# Mutating a nanobody against a DUF4376 domain-containing protein

The target is a DUF4376 domain-containing protein: MSNDYPDLDHGAPAQEDRLWQGNGWTARVIKNEDDDGWAVAMIKDGEPEPALVGPWTMGRDKKNPKPLDVNAFNTLVKTANEVLRRHEQQLHAQLHKSVSVDDIRVCLDITPDEDDPYATLSAFDQYGEQLARVRVALNFKLSATSASAWIANGYQKP

The starting nanobody, numbered sequentially rather than by an antibody scheme: ELQLVESGGGLVQAGGSLTVSCAASGFILDVFAMHWSRQAPGKERELVATILSSGSTKYADTVKGRFTISRDNAKNTLYLQMNSLKPEDTAMYYCARRGYFSPAYIYWGQGTQVTVSG

Predicted starting complex, target first:
């Protein structure tokens, strides 16, 4: 049984036609899912699975994929980092919201967890002091209206 | 790292509609097969819908014609539009991605609860 993904044994980064490592990433050129072309898998160091897989081009010999080189690898790394950062920012914005009601800032923070996800509603005064903190339903919708109601109700769990 | 965060669940009347969402980070969603599964109390988790990287879709017989899986690549978000909801659709709904190098392994989100009352 042949090894389709060669190992590096000595800590030096690979810089090969189908395997390139550096800057916290590994690029592997592999057959795509349809076995009719090539793909590149980008794996962040320490991860067992790729963060992204994209199309990769055939080389000029029509048999082998285009060899990786330093320029292609640097472009792949730059693209991977930018896309993942954007997706992390988008998810963060979904998980962390705030509104202000008069001088009180109300924050909703969702903590994902496979076994016990939860949401927390917090209030802070204009000096940053925490006035209240309660657990709320994961589907709680933060708005000026819901924040105002919570404040008016003495910060009781909604 | 790899995160799948479902949202949009809630209480809905029988015959109603609801859309649940799954925000993905740590990977580009549209290059992988993505799934919705559900688990009702006391039952095994069942596959509900699949969208392949090509965009092709598959559905469990129990939801065909009522549910639609889709994705928004700009938002890296998977959707399940559920119409004509029935009490038997009550379940925790999970977004999932199969491992690319380890296809026997499945990455799950935390789930979002959908409750359909008659």
């Amino acid at each position: 049984m042949s090894n389709d993904y060669p190992d590096l044994d000595h800590g030096a980064p690979a810089q090969e036609d189908r395997l390139w490592q550096g800057n916290g990433w590994t690029a592997r050129v592999i057959k795509n899912e349809d076995d009719d072309g090539w793909a590149v898998a980008m794996i962040k160091d320490g991860e067992p699975e790729p963060a992204l897989v994209g199309p990769w081009t055939m080389g000029r010999d029509k048999k082998n994929p285009k060899p990786l080189d330093v320029n292609a690898f640097n472009t792949l790394v730059k693209t991977a980092n930018e896309v993942l950062r954007r997706h992390e920012q988008q998810l963060h914005a979904q998980l962390h919201k705030s509104v202000s009601v008069d001088d009180i800032r109300v924050c909703l923070d969702i903590t994902p967890d496979e076994d016990d996800p939860y949401a927390t509603l917090s209030a802070f005064d204009q000096y940053g002091e925490q006035l209240a903190r309660v657990r709320v339903a994961l589907n709680f919708k933060l708005s000026a209206t819901s924040a105002s109601a919570w404040i008016a109700n003495g910060y009781q769990k909604p | 790292e790899l995160q799948l965060v479902e949202s949009g669940g809630g209480l809905v009347q029988a015959g109603g509609s609801l859309t649940v969402s799954c925000a993905a980070s740590g990977f580009i969603l549209d290059v992988f097969a993505m799934h919705w599964s559900r688990q009702a109390p006391g039952k095994e988790r069942e596959l509900v819908a699949t969208i392949l990287s090509s965009g092709s879709t598959k559905y469990a017989d129990t939801v065909k014609g009522r549910f639609t899986i889709s994705r928004d690549n700009a938002k890296n978000t998977l959707y399940l539009q559920m119409n004509s909801l029935k009490p038997e659709d009550t379940a925790m709904y999970y977004c999932a991605r199969r491992g690319y190098f380890s296809p026997a392994y499945i990455y799950w989100g935390q789930g979002t609860q959908v409750t359909v009352s008659g």

All structures and binding effects here come from computation, and none has been measured.

1. Q: The binder's Ser102, in CDR3, makes a backbone hydrogen bond to target Glu49. What does S102D do?

A: It is predicted to weaken binding, so the starting design remains the reference. The candidate has no reliable modelled pose, which leaves the cause open, though repulsion between the new aspartate and Glu49 is plausible.

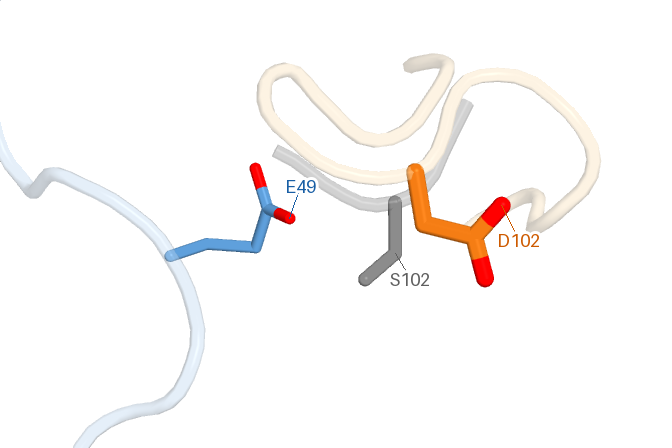
S102D beside target Glu49, with the old side chain in gray, the new one in orange and the target in blue. These views use one predicted model apiece and draw its polar contacts as dashes; some don't hold up in repeat predictions, and the text doesn't count them.

2. Q: Binder Val31, in CDR1, rests against target Val53, while Ser102 bonds to target Glu49. How does V31F/S102D fare?

A: The pair comes out ahead in the prediction and becomes the reference. The binder shifts: Phe31 meets target Leu52 and Val83, Asp102 has no lasting contact, and binder Ile28 reaches target Leu84 and His87, while framework contacts with target Leu91 and Pro112 are lost. Since S102D alone underperforms, the gain probably comes from the larger ring covering hydrophobic surface.

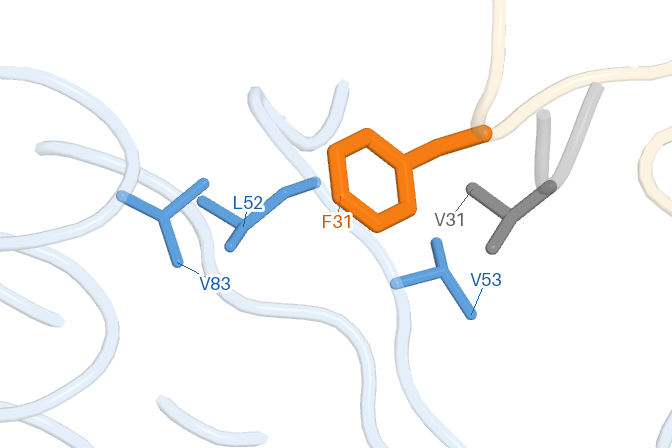
V31F with target Leu52, Val53 and Val83.

3. Q: Binder Phe32 now lies along the target from Pro50 to Val53. What happens with F32T?

A: The predicted effect is positive, and the mutation is carried forward. Thr32 makes no consistent contact, but the pose moves again, leaving Phe31 along that same stretch. Binder Gln3, Val5 and Ser25 meet target Leu91, while Ile28 leaves target Leu84 and His87. The neighbouring rings may have been competing for one surface.

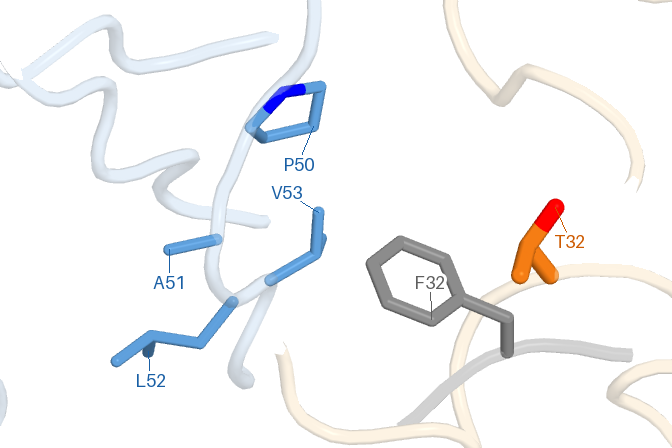
F32T with target Pro50, Ala51, Leu52 and Val53.

4. Q: Binder Ile28 touches target Leu52 and Val83 and bonds backbone to backbone with Ala51. Binder Tyr100 touches target Ile30, Pro50 and Val53, with a backbone hydrogen bond to Glu49. What follows from I28Q/Y100F?

A: This candidate underperforms badly in silico and is dropped. It cannot be placed on the target with confidence, and this comparison alone cannot divide the blame between the mutations.

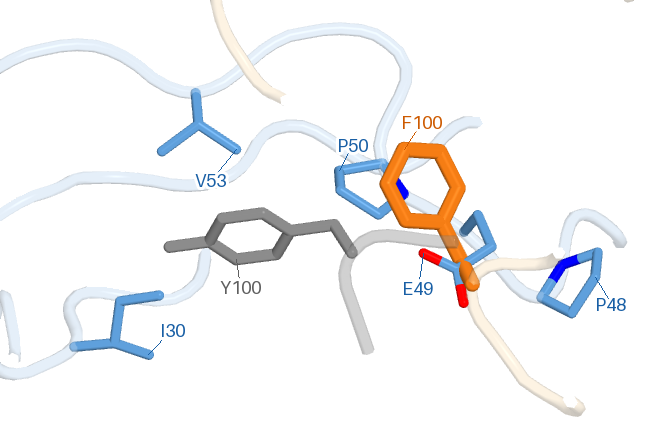
Y100F, overlaid on the reference pose, with target Ile30, Glu49, Pro50 and Val53.

5. Q: Binder Phe31 covers target Pro50 through Val53, sharing Pro50 and Val53 with the binder's Tyr100. What is the effect of F31I/Y100F?

A: Binding is predicted to weaken greatly, and the reference stands. No dependable pose emerges. Both mutations alter residues on the same target patch, but either could be responsible.

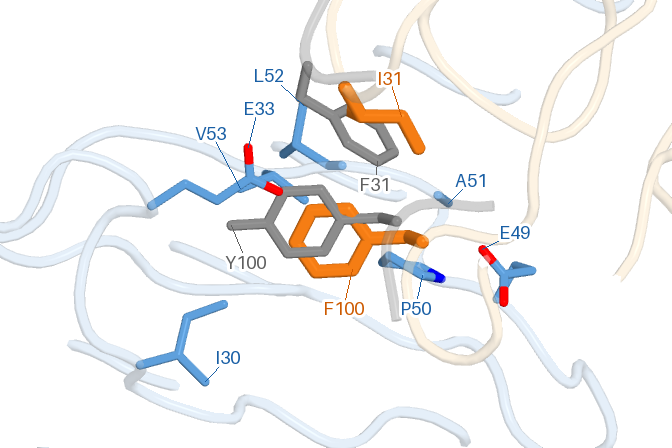
F31I/Y100F with target Ile30 and the stretch from Glu49 to Val53.

6. Q: What about Y100F alone, at the binder tyrosine that sits against target Ile30, Pro50 and Val53?

A: It falls far behind the reference in the prediction, with no trustworthy pose. Phenylalanine keeps the ring and lacks only the hydroxyl, so that group appears to matter. The contacts do not explain why, since Tyr100's hydrogen bond to target Glu49 is a backbone one.

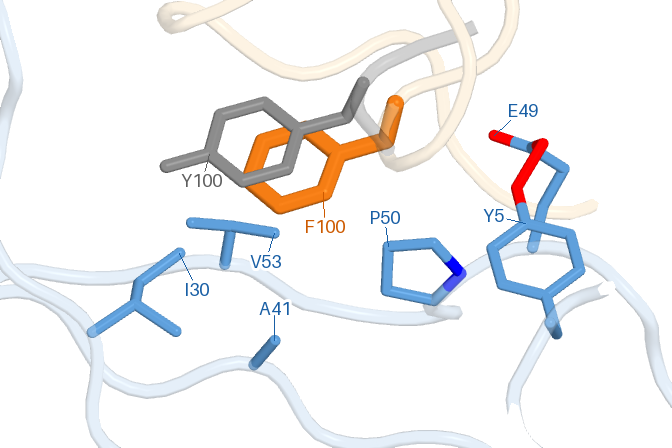
Y100F with target Tyr5, Ile30, Ala41, Glu49, Pro50 and Val53.

7. Q: And I28Q alone, where the binder's isoleucine meets target Leu52 and Val83?

A: The predicted effect is strongly negative, so Ile28 stays. The binder's placement becomes uncertain. Glutamine could in principle keep the backbone bond to target Ala51, which suggests that the trouble is a flexible, polar side chain in a site suited to a compact, hydrophobic one.

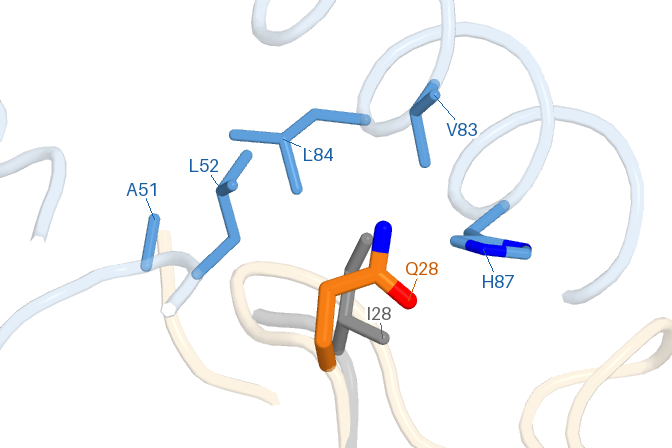
I28Q, overlaid on the reference pose, with target Ala51, Leu52, Val83, Leu84 and His87.

8. Q: Binder Phe31 spans target Pro50, Ala51, Leu52 and Val53. How does F31I do by itself?

A: It underperforms the reference by a wide margin in silico. Ile31 reaches only Val53, and binder Ser25 loses target Leu91. Hydrophobicity alone seems insufficient here: the position probably needs the breadth of a ring to cover the strand.

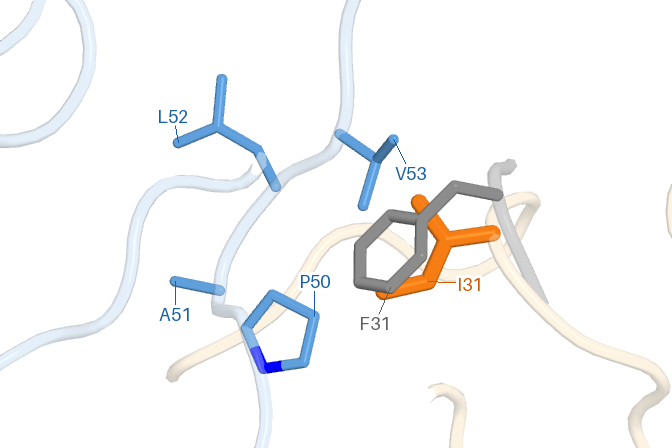
F31I with target Pro50, Ala51, Leu52 and Val53.

9. Q: Binder Ile28 and Phe31 both touch target Ala51 and Leu52. What does I28W/F31Y bring?

A: It is predicted to weaken binding sharply and is set aside. Without a credible pose, any explanation is tentative. Tryptophan may be too bulky, or the added hydroxyl may sit poorly against a nonpolar surface.

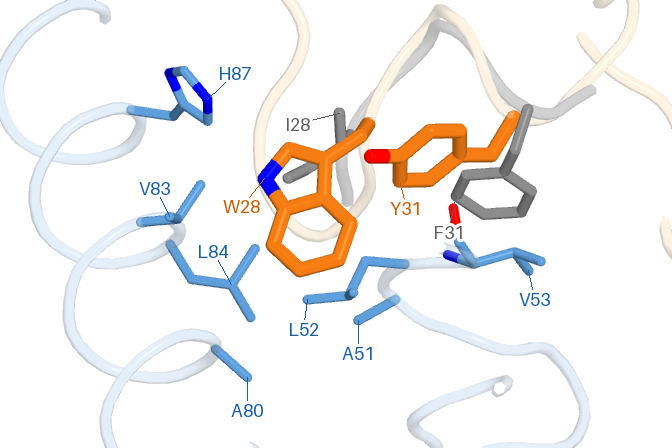
I28W/F31Y, overlaid on the reference pose, with target Ala51, Leu52, Val53, Val83 and Leu84.

10. Q: Binder Gly99 only grazes target Glu49, while Phe31 lies along target Pro50 to Val53. Where does F31I/G99S land?

A: Far behind in the prediction, leaving the reference unchanged. Ile31 touches just Leu52 and Val53. Binder Ser99 and Tyr107 gain hydrogen bonds to Glu49, but binder Phe101 and Asp102 lose the backbone bonds they make to it in the reference. F31I is already costly alone, and G99S evidently does not rescue it.

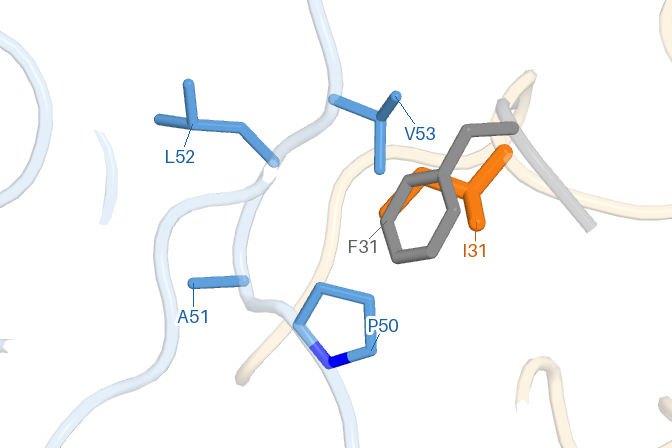
F31I against the target stretch from Pro50 to Val53.

11. Q: Binder Ser54, in CDR2, has no regular contact with the target, and Gly99 brushes target Glu49. What comes of S54D/G99S?

A: The predicted effect is negative, and neither mutation is kept. Asp54 finds no steady partner either. Ser99 again bonds to Glu49, and the backbone bonds from binder Phe101 and Asp102 again disappear. The repeat suggests that serine reorganizes how CDR3 holds Glu49, although a cost from S54D cannot be excluded.

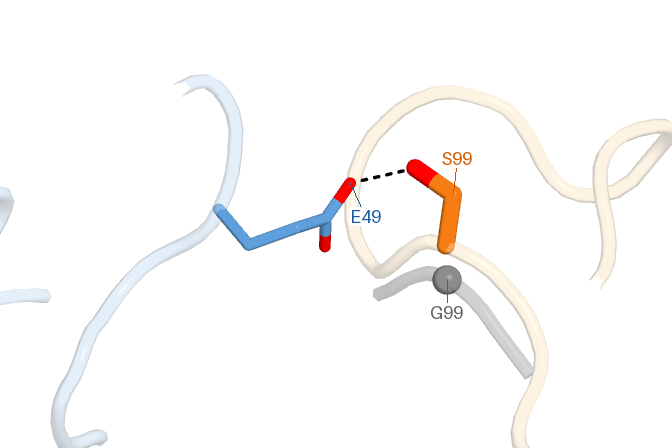
G99S with target Glu49.

12. Q: Binder Ile28 contacts Leu52 on a target strand and Val83 on a target helix. How does I28F compare?

A: It underperforms heavily in silico, and the reference holds. No convincing pose is found. Phenylalanine is hydrophobic too, so, taken with the glutamine result, this suggests that the site selects for size and shape as well as nonpolar character.

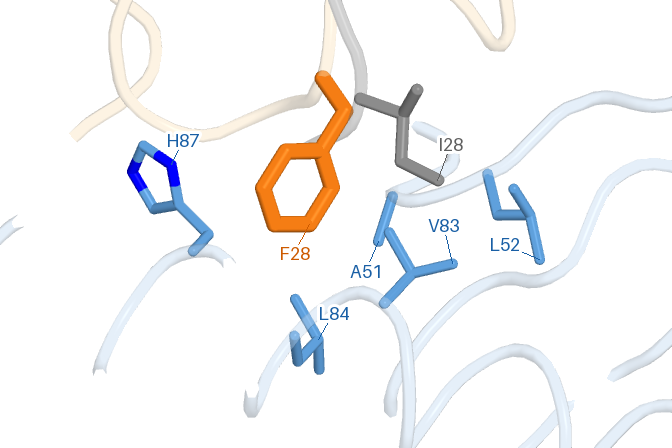
I28F with target Ala51, Leu52, Val83, Leu84 and His87.

13. Q: Binder Tyr107, in CDR3, leans against target Glu49. What does Y107M do?

A: It is predicted to strengthen binding and gives a new reference. Met107 has no stable target contact, but binder Tyr105 now meets target Pro48 and Glu49, and binder Phe101 reaches target Ala41. The salt bridge from binder Arg97 to Glu49 is lost. The benefit is probably indirect, with removal of the ring letting the loop settle differently.

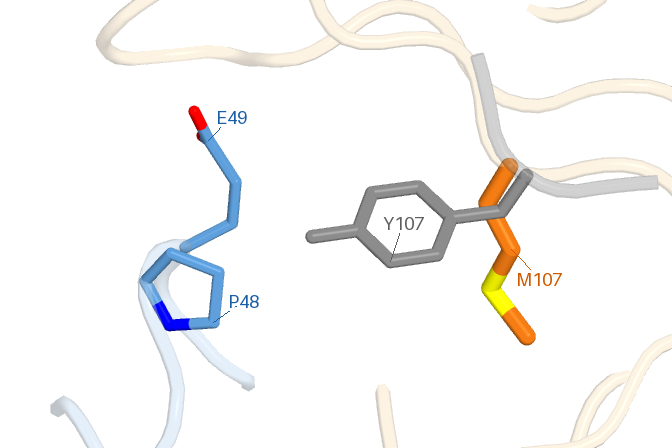
Y107M with target Pro48 and Glu49.

14. Q: Binder Phe101 nestles among target Arg28, Ala41, Ile43, Glu49 and Pro50, with a backbone hydrogen bond to Glu49. What is the result of F101M?

A: The candidate comes out far behind in the prediction, so Phe101 is retained. Met101 keeps the hydrogen bond but touches only target Ile30 and Glu49, and binder Val5 and Gln110 lose target Pro112. A slender, flexible chain probably cannot fill the space as a flat ring does.

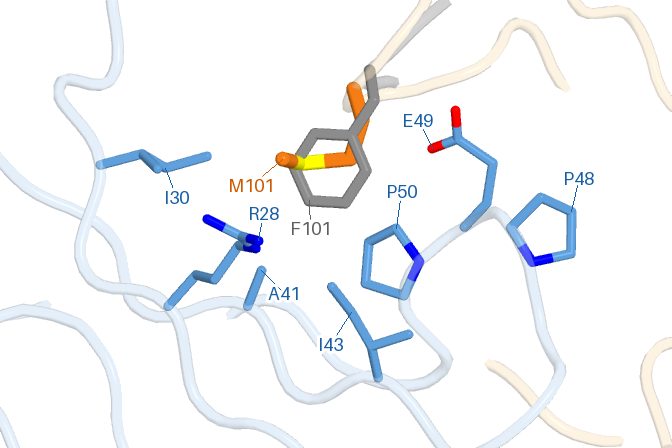
F101M with target Arg28, Ile30, Ala41, Ile43, Glu49 and Pro50.

15. Q: Binder Gly26 skims target Ala51 and Leu84, and Ile28 now touches target Leu52, Val83 and Leu84 while bonding to Ala51. What happens with G26W/I28W?

A: The predicted effect is large and negative, and the pair is discarded. The pose is unresolved. Crowding by the tryptophans would fit the other bulky replacements at position 28, but losing glycine's flexibility could also contribute.

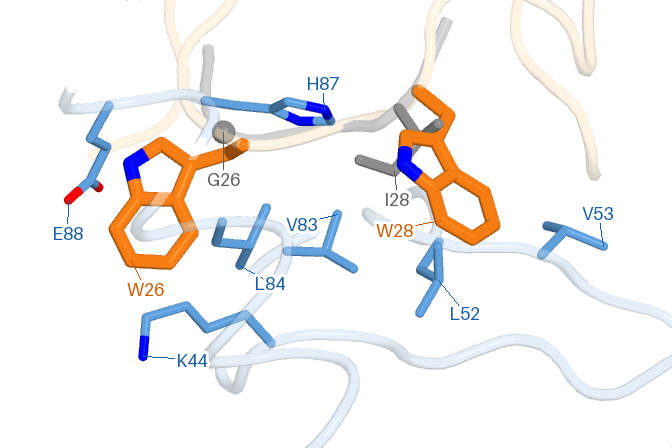
G26W/I28W with target Leu52, Val53, Val83, Leu84, His87 and Glu88.

The best design overall is candidate 13, which carries V31F/F32T/S102D/Y107M. It far outperforms the starting nanobody in silico, and its interface is predicted with confidence.

Its sequence: ELQLVESGGGLVQAGGSLTVSCAASGFILDFTAMHWSRQAPGKERELVATILSSGSTKYADTVKGRFTISRDNAKNTLYLQMNSLKPEDTAMYYCARRGYFDPAYIMWGQGTQVTVSG

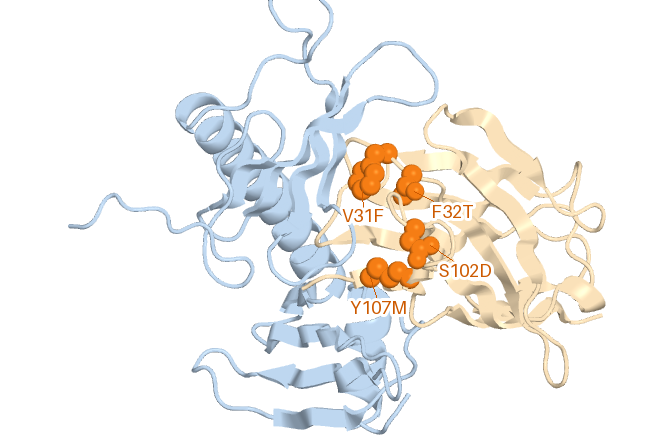
The final complex, with the target in pale blue, the binder in pale orange and the side chains that differ from the start as orange spheres.

So what does this target want from a binder? The predictions favor covering its stretch from Glu49 to Val53 with both CDR1 and CDR3. In CDR1, they favor a compact, hydrophobic isoleucine at 28, bonded through its backbone to target Ala51 and tucked against Leu52, Val83 and Leu84. Phenylalanine at 31 lies along the strand, and beside it threonine at 32 does better than another phenylalanine.

In CDR3, the predictions favor tyrosine at 100, hydroxyl included, and phenylalanine at 101, with backbone hydrogen bonds from positions 100 to 102 holding target Glu49. Methionine is preferred to tyrosine at 107, even at the price of a salt bridge. Asp102 is carried along with no evidence that it helps by itself. The framework adds contacts with target His87, Leu91 and Pro112.

The predictions argue against glutamine or an aromatic ring at binder position 28, against giving up the rings at 31 and 101, and against removing the hydroxyl at 100. Serine at 99 also deserves caution: it is never tried alone, but both times its new hydrogen bond comes with the loss of existing backbone bonds to target Glu49.